Reshaping a minibinder against an insect EF-hand protein

The binder, a helical chain of 80 residues, covers a surface made of helices and loops on an EF-hand domain-containing protein from Endopterygota. Charged, polar and hydrophobic side chains all lie beneath it.

Target sequence: MAYSWDNRVSFIVRFLYDIDNNGVLEQHDFECMALKMTLIEGKGDFNCNRYQENLHIMLSLWEEIAELADFNKDGVVTVEEFKAAVQKSCLGRTYRDFPQSMKMFIDSHFKLVDINDDGVIAADEFRYNCVTRIPVDSIDVLNESYQNLLTDDDRKRGGLTLSRYQELYAQFLGNPDENCAAVHLFGPLHEMC

Starting binder: GEDEDEEQNEVIISFLFSLLAKYSKDEEQKELFRDYAKNKSIDIDEAIELAIEFLQENFIDSEDQDFFIFKRLIKILINR

Predicted complex (target, then binder):
């Protein structure tokens, strides 16, 4: 099931964290992610101070994941170990109860998606973020995913605020219901192998 | 300073080789690139040449965020 909790967590590993696509997570992946975030927010320019701040966020996240999931202490976290850690930390919880490093990452990620920095993820920002990271069969499917995320208040406002993004991200990782709105947070999913 | 510039270049090269490994179709080459990303040092000009040669010979979707990152990493190293 493409939107099952299991598949959603596998998607996070594949498309957000596993930079070299070797099927496992290690500190190196999070260091590279910090640089990636820095280059995206700088529109291709490297800012050393921003890199150091992003590195702190990503290494804090890695330390928490590794503490929970790196059972044999070899510095490598498998997909199954990561799923177990997410289950323990996120399943059934709201954003408020997430680990602090996860909250910091979620907030930083919102700022990357909010390209024009107006505090709201509009449809065009959502589409851009999705097509640049995942294969998408059609723009109509992507537009449908975005509309499925929104409440009536979101539609009146013109998109997702930080607080709405926090709620949806927390549900993406923590709500076992594959029919909840949050399953569409990263666009259409496909089954991970 | 110079220590920060050297550390910056090391991080950039590390990320560059992680992406090369991701898109390599040859398992022996993937492991070589992973090794450069994590364990080995390489001359910056040699790293640039390998990356450019890889892009000329391998397809990465031009709309993919990784392709954008790839080009920016190379550009930063060229302009160092």
């Amino acid at each position: 099931m493409a939107y099952s909790w299991d598949n959603r967590v596998s998607f996070i590993v594949r498309f957000l964290y596993d930079i070299d696509n070797n099927g496992v997570l290690e500190q190196h992946d999070f260091e590279c992610m910090a640089l990636k975030m820095t280059l995206i927010e700088g529109k291709g320019d490297f800012n050393c101070n921003r890199y150091q701040e992003n590195l702190h966020i990503m290494l804090s996240l890695w330390e928490e994941i590794a503490e929970l999931a790196d059972f044999n202490k070899d510095g490598v976290v498998t997909v199954e170990e990561f799923k177990a850690a997410v289950q323990k930390s996120c399943l059934g919880r709201t954003y408020r109860d997430f680990p602090q490093s996860m909250k910091m990452f979620i907030d930083s990620h919102f700022k990357l998606v909010d390209i024009n920095d107006d505090g709201v993820i509009a449809a065009d920002e959502f589409r851009y973020n999705c097509v640049t990271r995942i294969p998408v069969d059609s723009i109509d499917v992507l537009n449908e995913s975005y509309q499925n995320l929104l409440t009536d208040d979101d539609r009146k406002r013109g998109g997702l605020t930080l607080s709405r993004y926090q709620e949806l991200y927390a549900q993406f990782l923590g709500n076992p219901d594959e029919n909840c709105a949050a399953v569409h947070l990263f666009g259409p999913l496909h089954e991970m192998c | 300073g110079e220590d920060e510039d050297e550390e910056q270049n090391e991080v950039i090269i590390s990320f560059l080789f992680s992406l090369l490994a991701k898109y390599s179709k040859d398992e022996e080459q993937k492991e070589l690139f992973r090794d450069y990303a994590k364990n080995k040092s390489i001359d910056i000009d040699e790293a640039i040449e390998l990356a450019i040669e890889f892009l000329q010979e391998n397809f990465i979707d031009s709309e993919d965020q990784d392709f954008f990152i790839f080009k920016r990493l190379i550009k930063i190293l060229i302009n160092r």

Every structure and outcome here comes from computation, and no affinity has been measured. Each round mutates the template, meaning the best design so far, and is compared with it. Mutations always refer to binder residues.

Q: On helix 2, binder Arg34 and Lys38 form salt bridges with target Asp20, and Lys38 also with Glu26. Binder Ala21 grazes Asp20, and Phe68 rests on target Gly44. Should we expect p.Ala21Gly, p.Arg34Asn, p.Lys38Pro and p.Phe68Met to leave binding intact, or change it?

A: Change it, much for the worse, the prediction says. No reliable complex emerges. Removing positive charges beside an acidic loop and putting proline in a helix are both plausible causes.

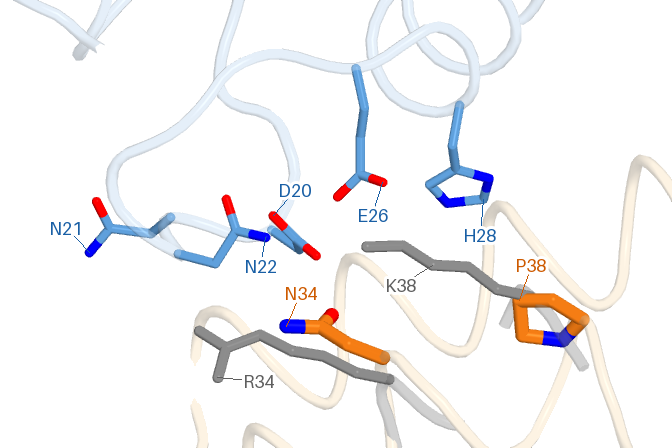
Mutations p.Arg34Asn and p.Lys38Pro, overlaid on the template's pose near target Asp20, Glu26 and His28, with old side chains gray, new ones orange and target residues blue. The close-ups each come from a single predicted structure, whose polar contacts are dashed; the text goes by what most predictions agree on, which may be fewer bonds.

Q: Binder Leu73, on helix 4, lies against target Leu39. Which direction does affinity move with p.Leu73Glu?

A: Sharply downward, as computed, with no dependable pose. A carboxylate probably pays heavily to shed its water against a leucine.

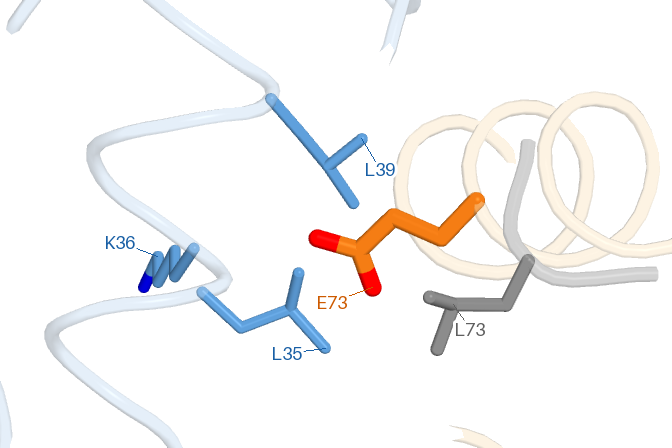
Mutation p.Leu73Glu, overlaid on the template's pose beside target Leu35, Lys36 and Leu39.

Q: Binder Ser18 hydrogen-bonds to target His28, Ala21 and Lys38 face target Asp20, and Gln65 bonds to target Lys36 and Thr132. If the template acquires p.Ser18Val, p.Ala21Tyr, p.Lys38His and p.Gln65Thr, where would binding move?

A: Far downward, most likely, by the prediction. The binder's placement becomes uncertain. Histidine, mostly neutral, may replace lysine poorly, but the blame cannot be divided.

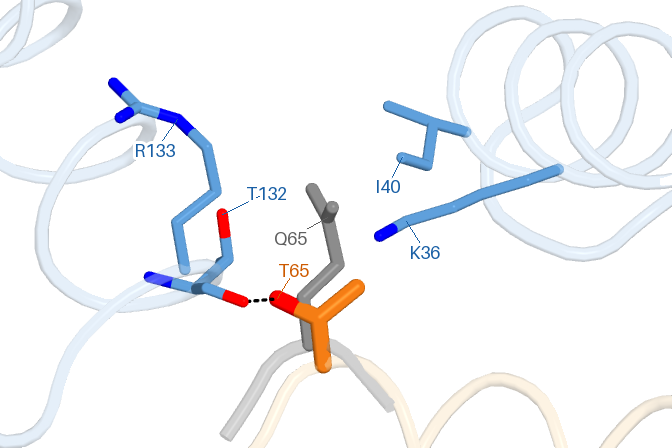
Mutation p.Gln65Thr near target Lys36, Ile40 and Thr132.

Q: Binder Arg34 pairs with target Asp20, while binder Gln65, Asp66 and Ile69 gather around target Lys36. With p.Arg34Phe, p.Gln65His, p.Asp66Ala and p.Ile69Leu, is binding tightened or loosened?

A: Greatly loosened, by the look of the model, which finds no convincing fit. Losing the charges of Arg34 and Asp66 may weaken separate patches at once.

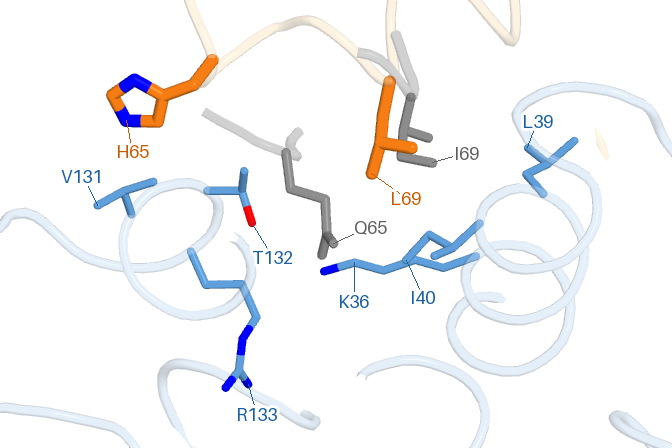
Mutations p.Gln65His and p.Ile69Leu, overlaid on the template's pose near target Lys36, Leu39, Ile40 and Thr132.

Q: Binder Phe15, on helix 1, nestles among target Ile19, Cys32, Leu35 and Lys36. Binder Arg72 reaches target Gly44 and Asp45. Should we expect p.Phe15Leu and p.Arg72Thr to change binding?

A: Yes, for the better, in the prediction, and this becomes the template. Leu15 keeps the same neighbors except Ile19. Thr72 gives up the salt bridge to Asp45 but sits against target Leu39 and Gly44. Smaller side chains may let the helices settle better, though neither mutation is tested alone.

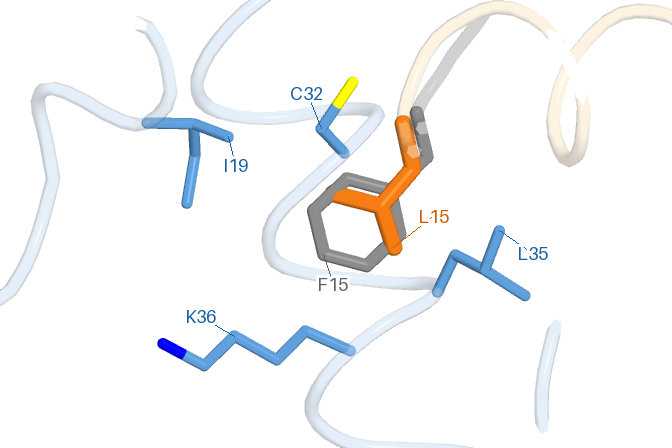
Mutation p.Phe15Leu among target Ile19, Cys32, Leu35 and Lys36.

Q: Binder Asp64, at the start of helix 4, only brushes target Thr132. Which way does affinity move with p.Asp64Ala?

A: Downward, as predicted. Ala64 actually makes firmer contact with Thr132, so the contacts do not explain the loss.

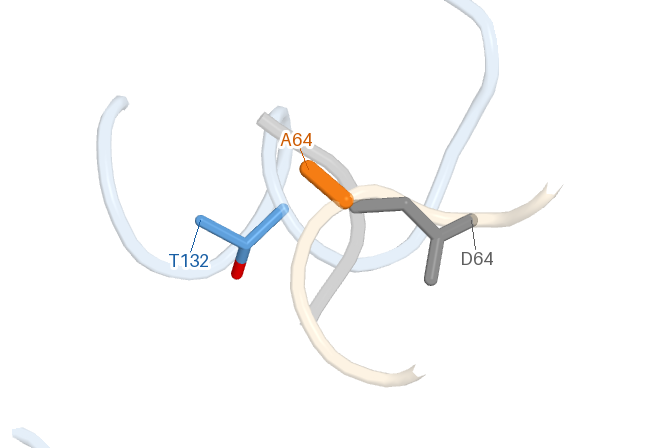
Mutation p.Asp64Ala beside target Thr132.

Q: Binder Lys38 bridges target Asp20 and Glu26, and Ile69 leans on target Lys36 and Leu39. Binder Glu63 skims target Thr132, and Phe68 skims the region around Gly44. Suppose the template acquires p.Lys38Arg, p.Glu63Tyr, p.Phe68Leu and p.Ile69Ala: where would binding move?

A: Downward, most likely, in the model. Arg38 keeps the salt bridges and Tyr63 stays peripheral, but Leu68 loses touch and Ala69 hardly reaches Lys36. Thinner packing along helix 4 is a reasonable suspect.

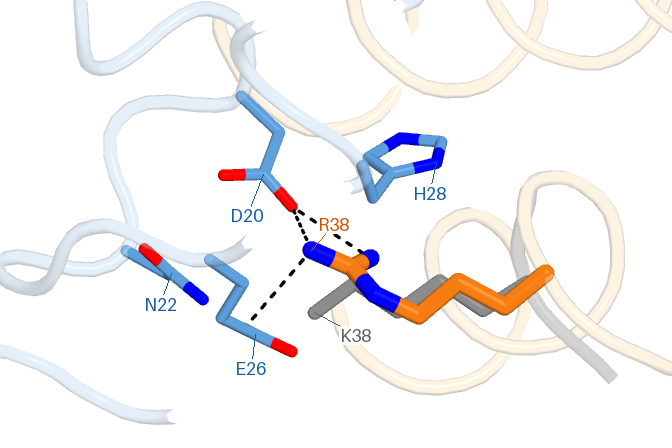
Mutation p.Lys38Arg near target Asp20, Glu26 and His28.

Q: Binder Lys22, on helix 1, lies against target Asp20 and Asn21. Does p.Lys22Arg tighten or loosen binding?

A: It appears to tighten predicted binding, and the template takes it on. Arg22 keeps those contacts and adds hydrogen bonds to the backbone of target Arg14, Asp18 and Ile19. Its broad guanidinium group can probably serve several carbonyls better than lysine's single amine.

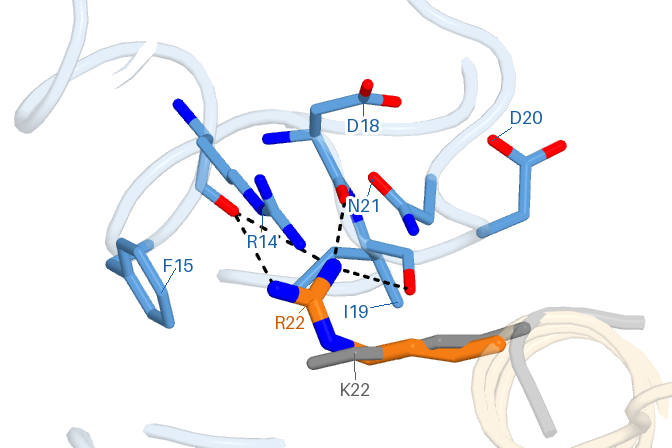
Mutation p.Lys22Arg near target Arg14, Asp18, Ile19, Asp20 and Asn21.

Q: Binder Asp66 forms a salt bridge with target Lys36, and Thr72 touches target Leu39 and Gly44. Should we expect p.Asp66Gln and p.Thr72Met to leave binding intact?

A: No, it is predicted to become much worse. Gln66 abandons Lys36 for target Pro135, while Met72 keeps the old neighbors. Binder Lys38 also loses its bridge to Asp20. The missing charge or the added bulk may shift the whole binder.

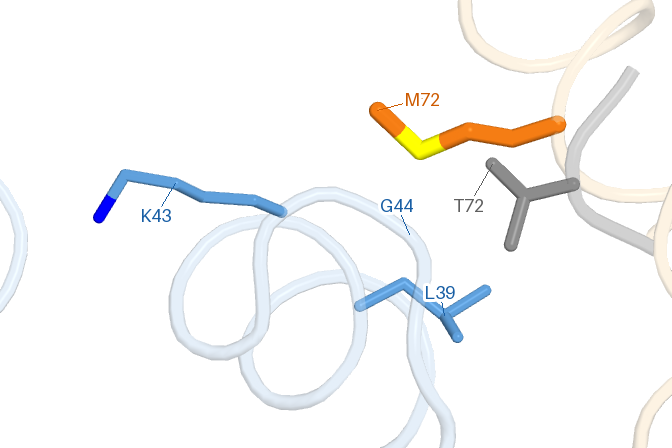
Mutation p.Thr72Met near target Leu39, Lys43 and Gly44.

Q: Binder Ser18 touches target Ile19 and Asp20 and hydrogen-bonds to His28. Which direction does affinity move with p.Ser18Lys?

A: Nowhere much; the computed affinity stays put, and so does the template. Lys18 forms salt bridges with target Asp20 and Asp29, but binder Lys38 loses its hold on Asp20 and His28. One lysine may simply displace the other.

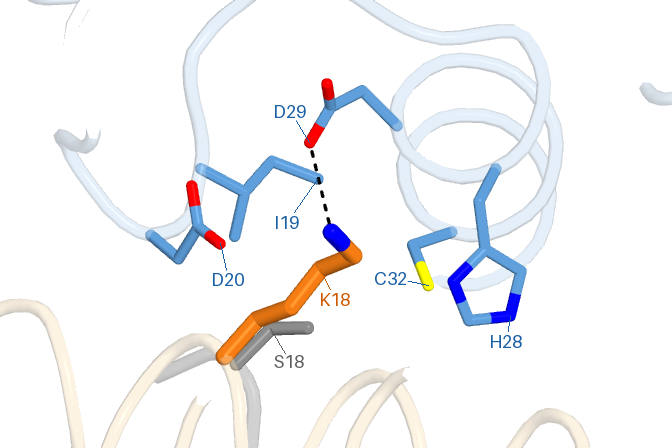
Mutation p.Ser18Lys near target Asp20, His28 and Asp29.

Q: Binder Gln65 rests on target Ile40 and Thr132, and Ile69 on target Lys36. If the template acquires p.Gln65Leu and p.Ile69Met, where would binding move?

A: Probably nowhere; the prediction stays about flat, and neither is kept. Leu65 extends to target Arg133, and Met69 to Leu39 and Ile40. This patch seems to tolerate the extra hydrophobic contact without rewarding it.

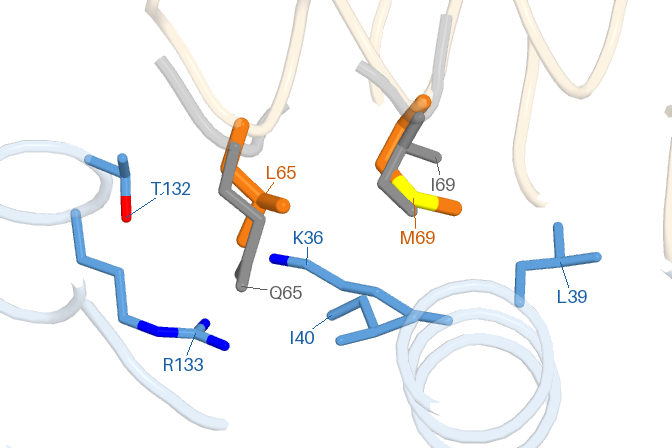
Mutations p.Gln65Leu and p.Ile69Met near target Lys36, Leu39, Ile40, Thr132 and Arg133.

Q: Binder Leu15 sits among target Cys32, Leu35 and Lys36. With p.Leu15Met, is binding tightened or loosened?

A: Loosened, by the look of the model. Met15 has the same neighbors, so the contacts offer no explanation. A flexible chain may fit less snugly than branched leucine.

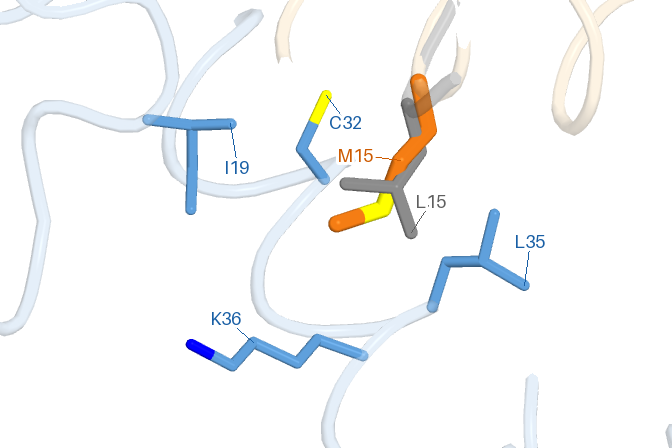
Mutation p.Leu15Met among target Cys32, Leu35 and Lys36.

Q: Binder Leu15 lies on target Leu35, Ser18 and Arg34 both touch target Asp20, and Phe68 covers target Lys43 and Gly44. Should we expect p.Leu15Met, p.Ser18Glu, p.Arg34Lys and p.Phe68Tyr to change binding?

A: Yes, much for the worse, as modelled, leaving no trustworthy pose. Met15 is already costly alone, and Glu18 may add repulsion from target Asp20 and Asp29.

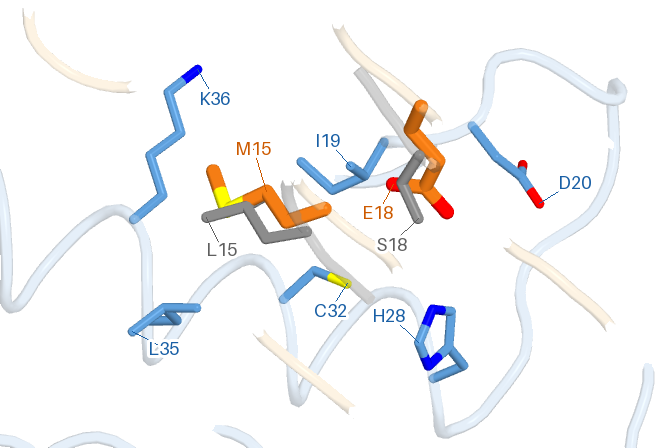
Mutations p.Ser18Glu and p.Leu15Met near target Asp20, His28, Cys32 and Leu35.

Q: Binder Glu63, in a loop, and Asp64 lightly touch target Thr132. Binder Phe67 has no lasting target contact, and Ile69 meets target Lys36. Which way does affinity move with p.Glu63Asn, p.Asp64Ala, p.Phe67Tyr and p.Ile69Val?

A: Upward, the prediction says, and all four enter the template. Asn63 settles on target Thr132 and Arg133, Ala64 makes a backbone-to-backbone hydrogen bond with Thr132, and Val69 moves to Ile40. Tyr67 stays clear. Since p.Asp64Ala alone was unfavorable, its effect apparently depends on the accompanying mutations.

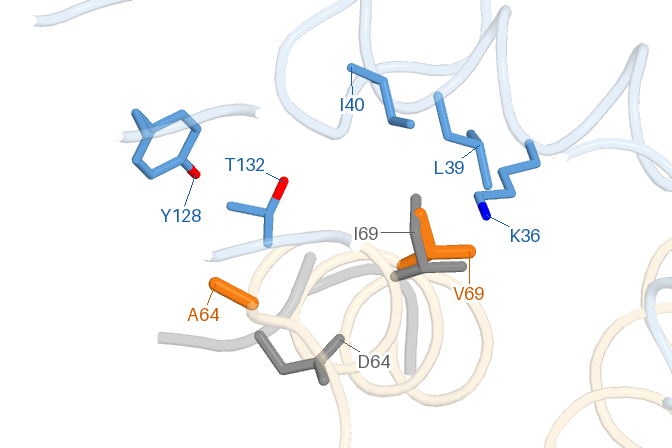
Mutations p.Ile69Val and p.Asp64Ala near target Lys36, Ile40 and Thr132.

Q: Binder Leu15 still contacts target Cys32, Leu35 and Lys36. If the template acquires p.Leu15Arg, where would binding move?

A: Steeply downward, most likely, as computed. No credible complex remains, probably because a positive charge is forced into a hydrophobic site next to Lys36.

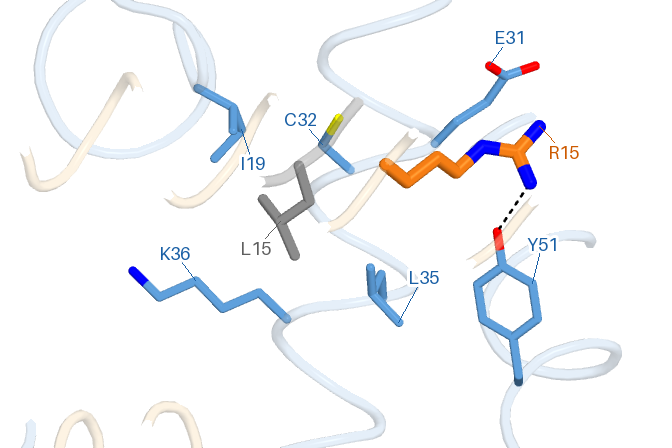
Mutation p.Leu15Arg near target Cys32, Leu35 and Lys36.

Q: Binder Val11 and Leu15 share target Leu35, with Val11 also on Tyr51. Binder Arg34 grips the loop at target Asp20, while Ile74 makes no steady contact. With p.Val11Ile, p.Leu15Ala, p.Arg34Gln and p.Ile74Leu, is binding tightened or loosened?

A: Greatly loosened, in the prediction. Ile11 retains only Tyr51, Ala15 only Cys32, and Leu74 stays away. Gln34 touches Asp20 without the salt bridge or backbone bonds. Packing and polar anchoring probably suffer together.

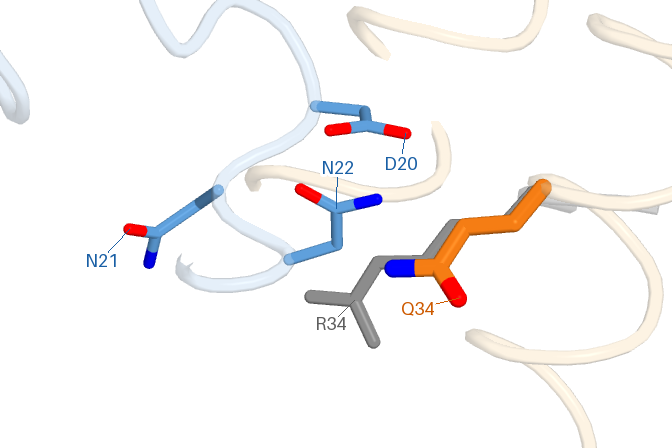
Mutation p.Arg34Gln near target Asp20, Asn21 and Asn22.

Q: Binder Val69 rests on target Ile40, and Ile76 just reaches target Leu39 and Phe46. Should we expect p.Val69Ala and p.Ile76Met to leave binding intact?

A: No, modelled binding worsens. Met76 presses more fully on Leu39 and Phe46, but Ala69 loses Ile40. As in the earlier round with Ala69, alanine may be too short.

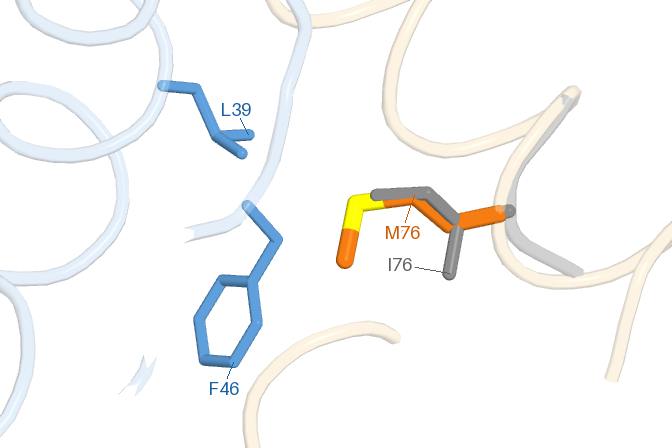
Mutation p.Ile76Met beside target Leu39 and Phe46.

Q: Binder Gln8 and, faintly, Ile76 touch target Phe46. Binder Arg34 holds target Asp20 and Asn21, and the backbone of Ala37 bonds to target His28. Which direction does affinity move with p.Gln8Leu, p.Arg34Lys, p.Ala37Pro and p.Ile76Leu?

A: Downward, as predicted. Leu8 stays on Phe46 and Leu76 meets target Leu39, but Lys34 keeps only a contact with target Asn22. Pro37, which has no backbone NH, loses His28. The helix 2 losses seem the likeliest cause.

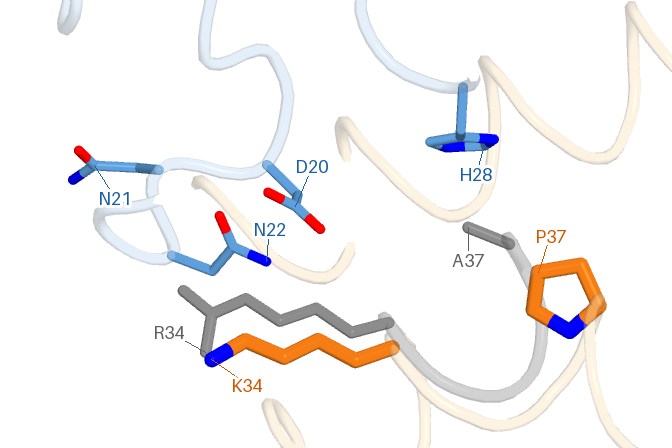
Mutations p.Arg34Lys and p.Ala37Pro near target Asp20, Asn21, Asn22 and His28.

The best design carries p.Phe15Leu, p.Lys22Arg, p.Glu63Asn, p.Asp64Ala, p.Phe67Tyr, p.Ile69Val and p.Arg72Thr. It is predicted to bind far better than the start, with a confidently modelled interface.

Final binder: GEDEDEEQNEVIISLLFSLLARYSKDEEQKELFRDYAKNKSIDIDEAIELAIEFLQENFIDSNAQDYFVFKTLIKILINR

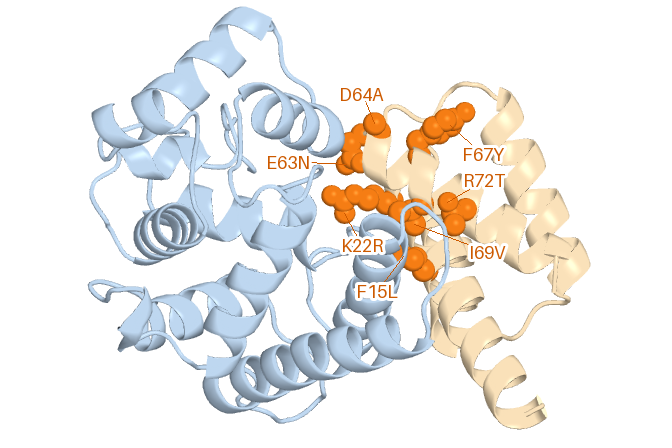
The final complex, with the target pale blue, the binder pale orange and side chains that differ from the start as orange spheres.

Around the target's acidic Asp20 loop, the predictions favor positive, hydrogen-bonding side chains: Arg22, Arg34 and Lys38 on the binder. Arginine's advantage at 22 is shown in isolation. Every variant replacing Arg34 fares worse, though always alongside other mutations.

Against target Cys32, Leu35, Leu39 and Ile40, they favor medium-sized aliphatic residues: binder Val11, Leu15, Val69 and Leu73. Binder Asp66 complements target Lys36, compact Thr72 fits by Gly44, and Asn63 with Ala64 meets Thr132 in the best combination.

They disfavor charge at binder positions 15 and 73, and methionine at 15. Less certainly, they disfavor alanine at 69, proline in helix 2 and loss of the charge at 66. Extra contacts alone do not ensure better predicted binding.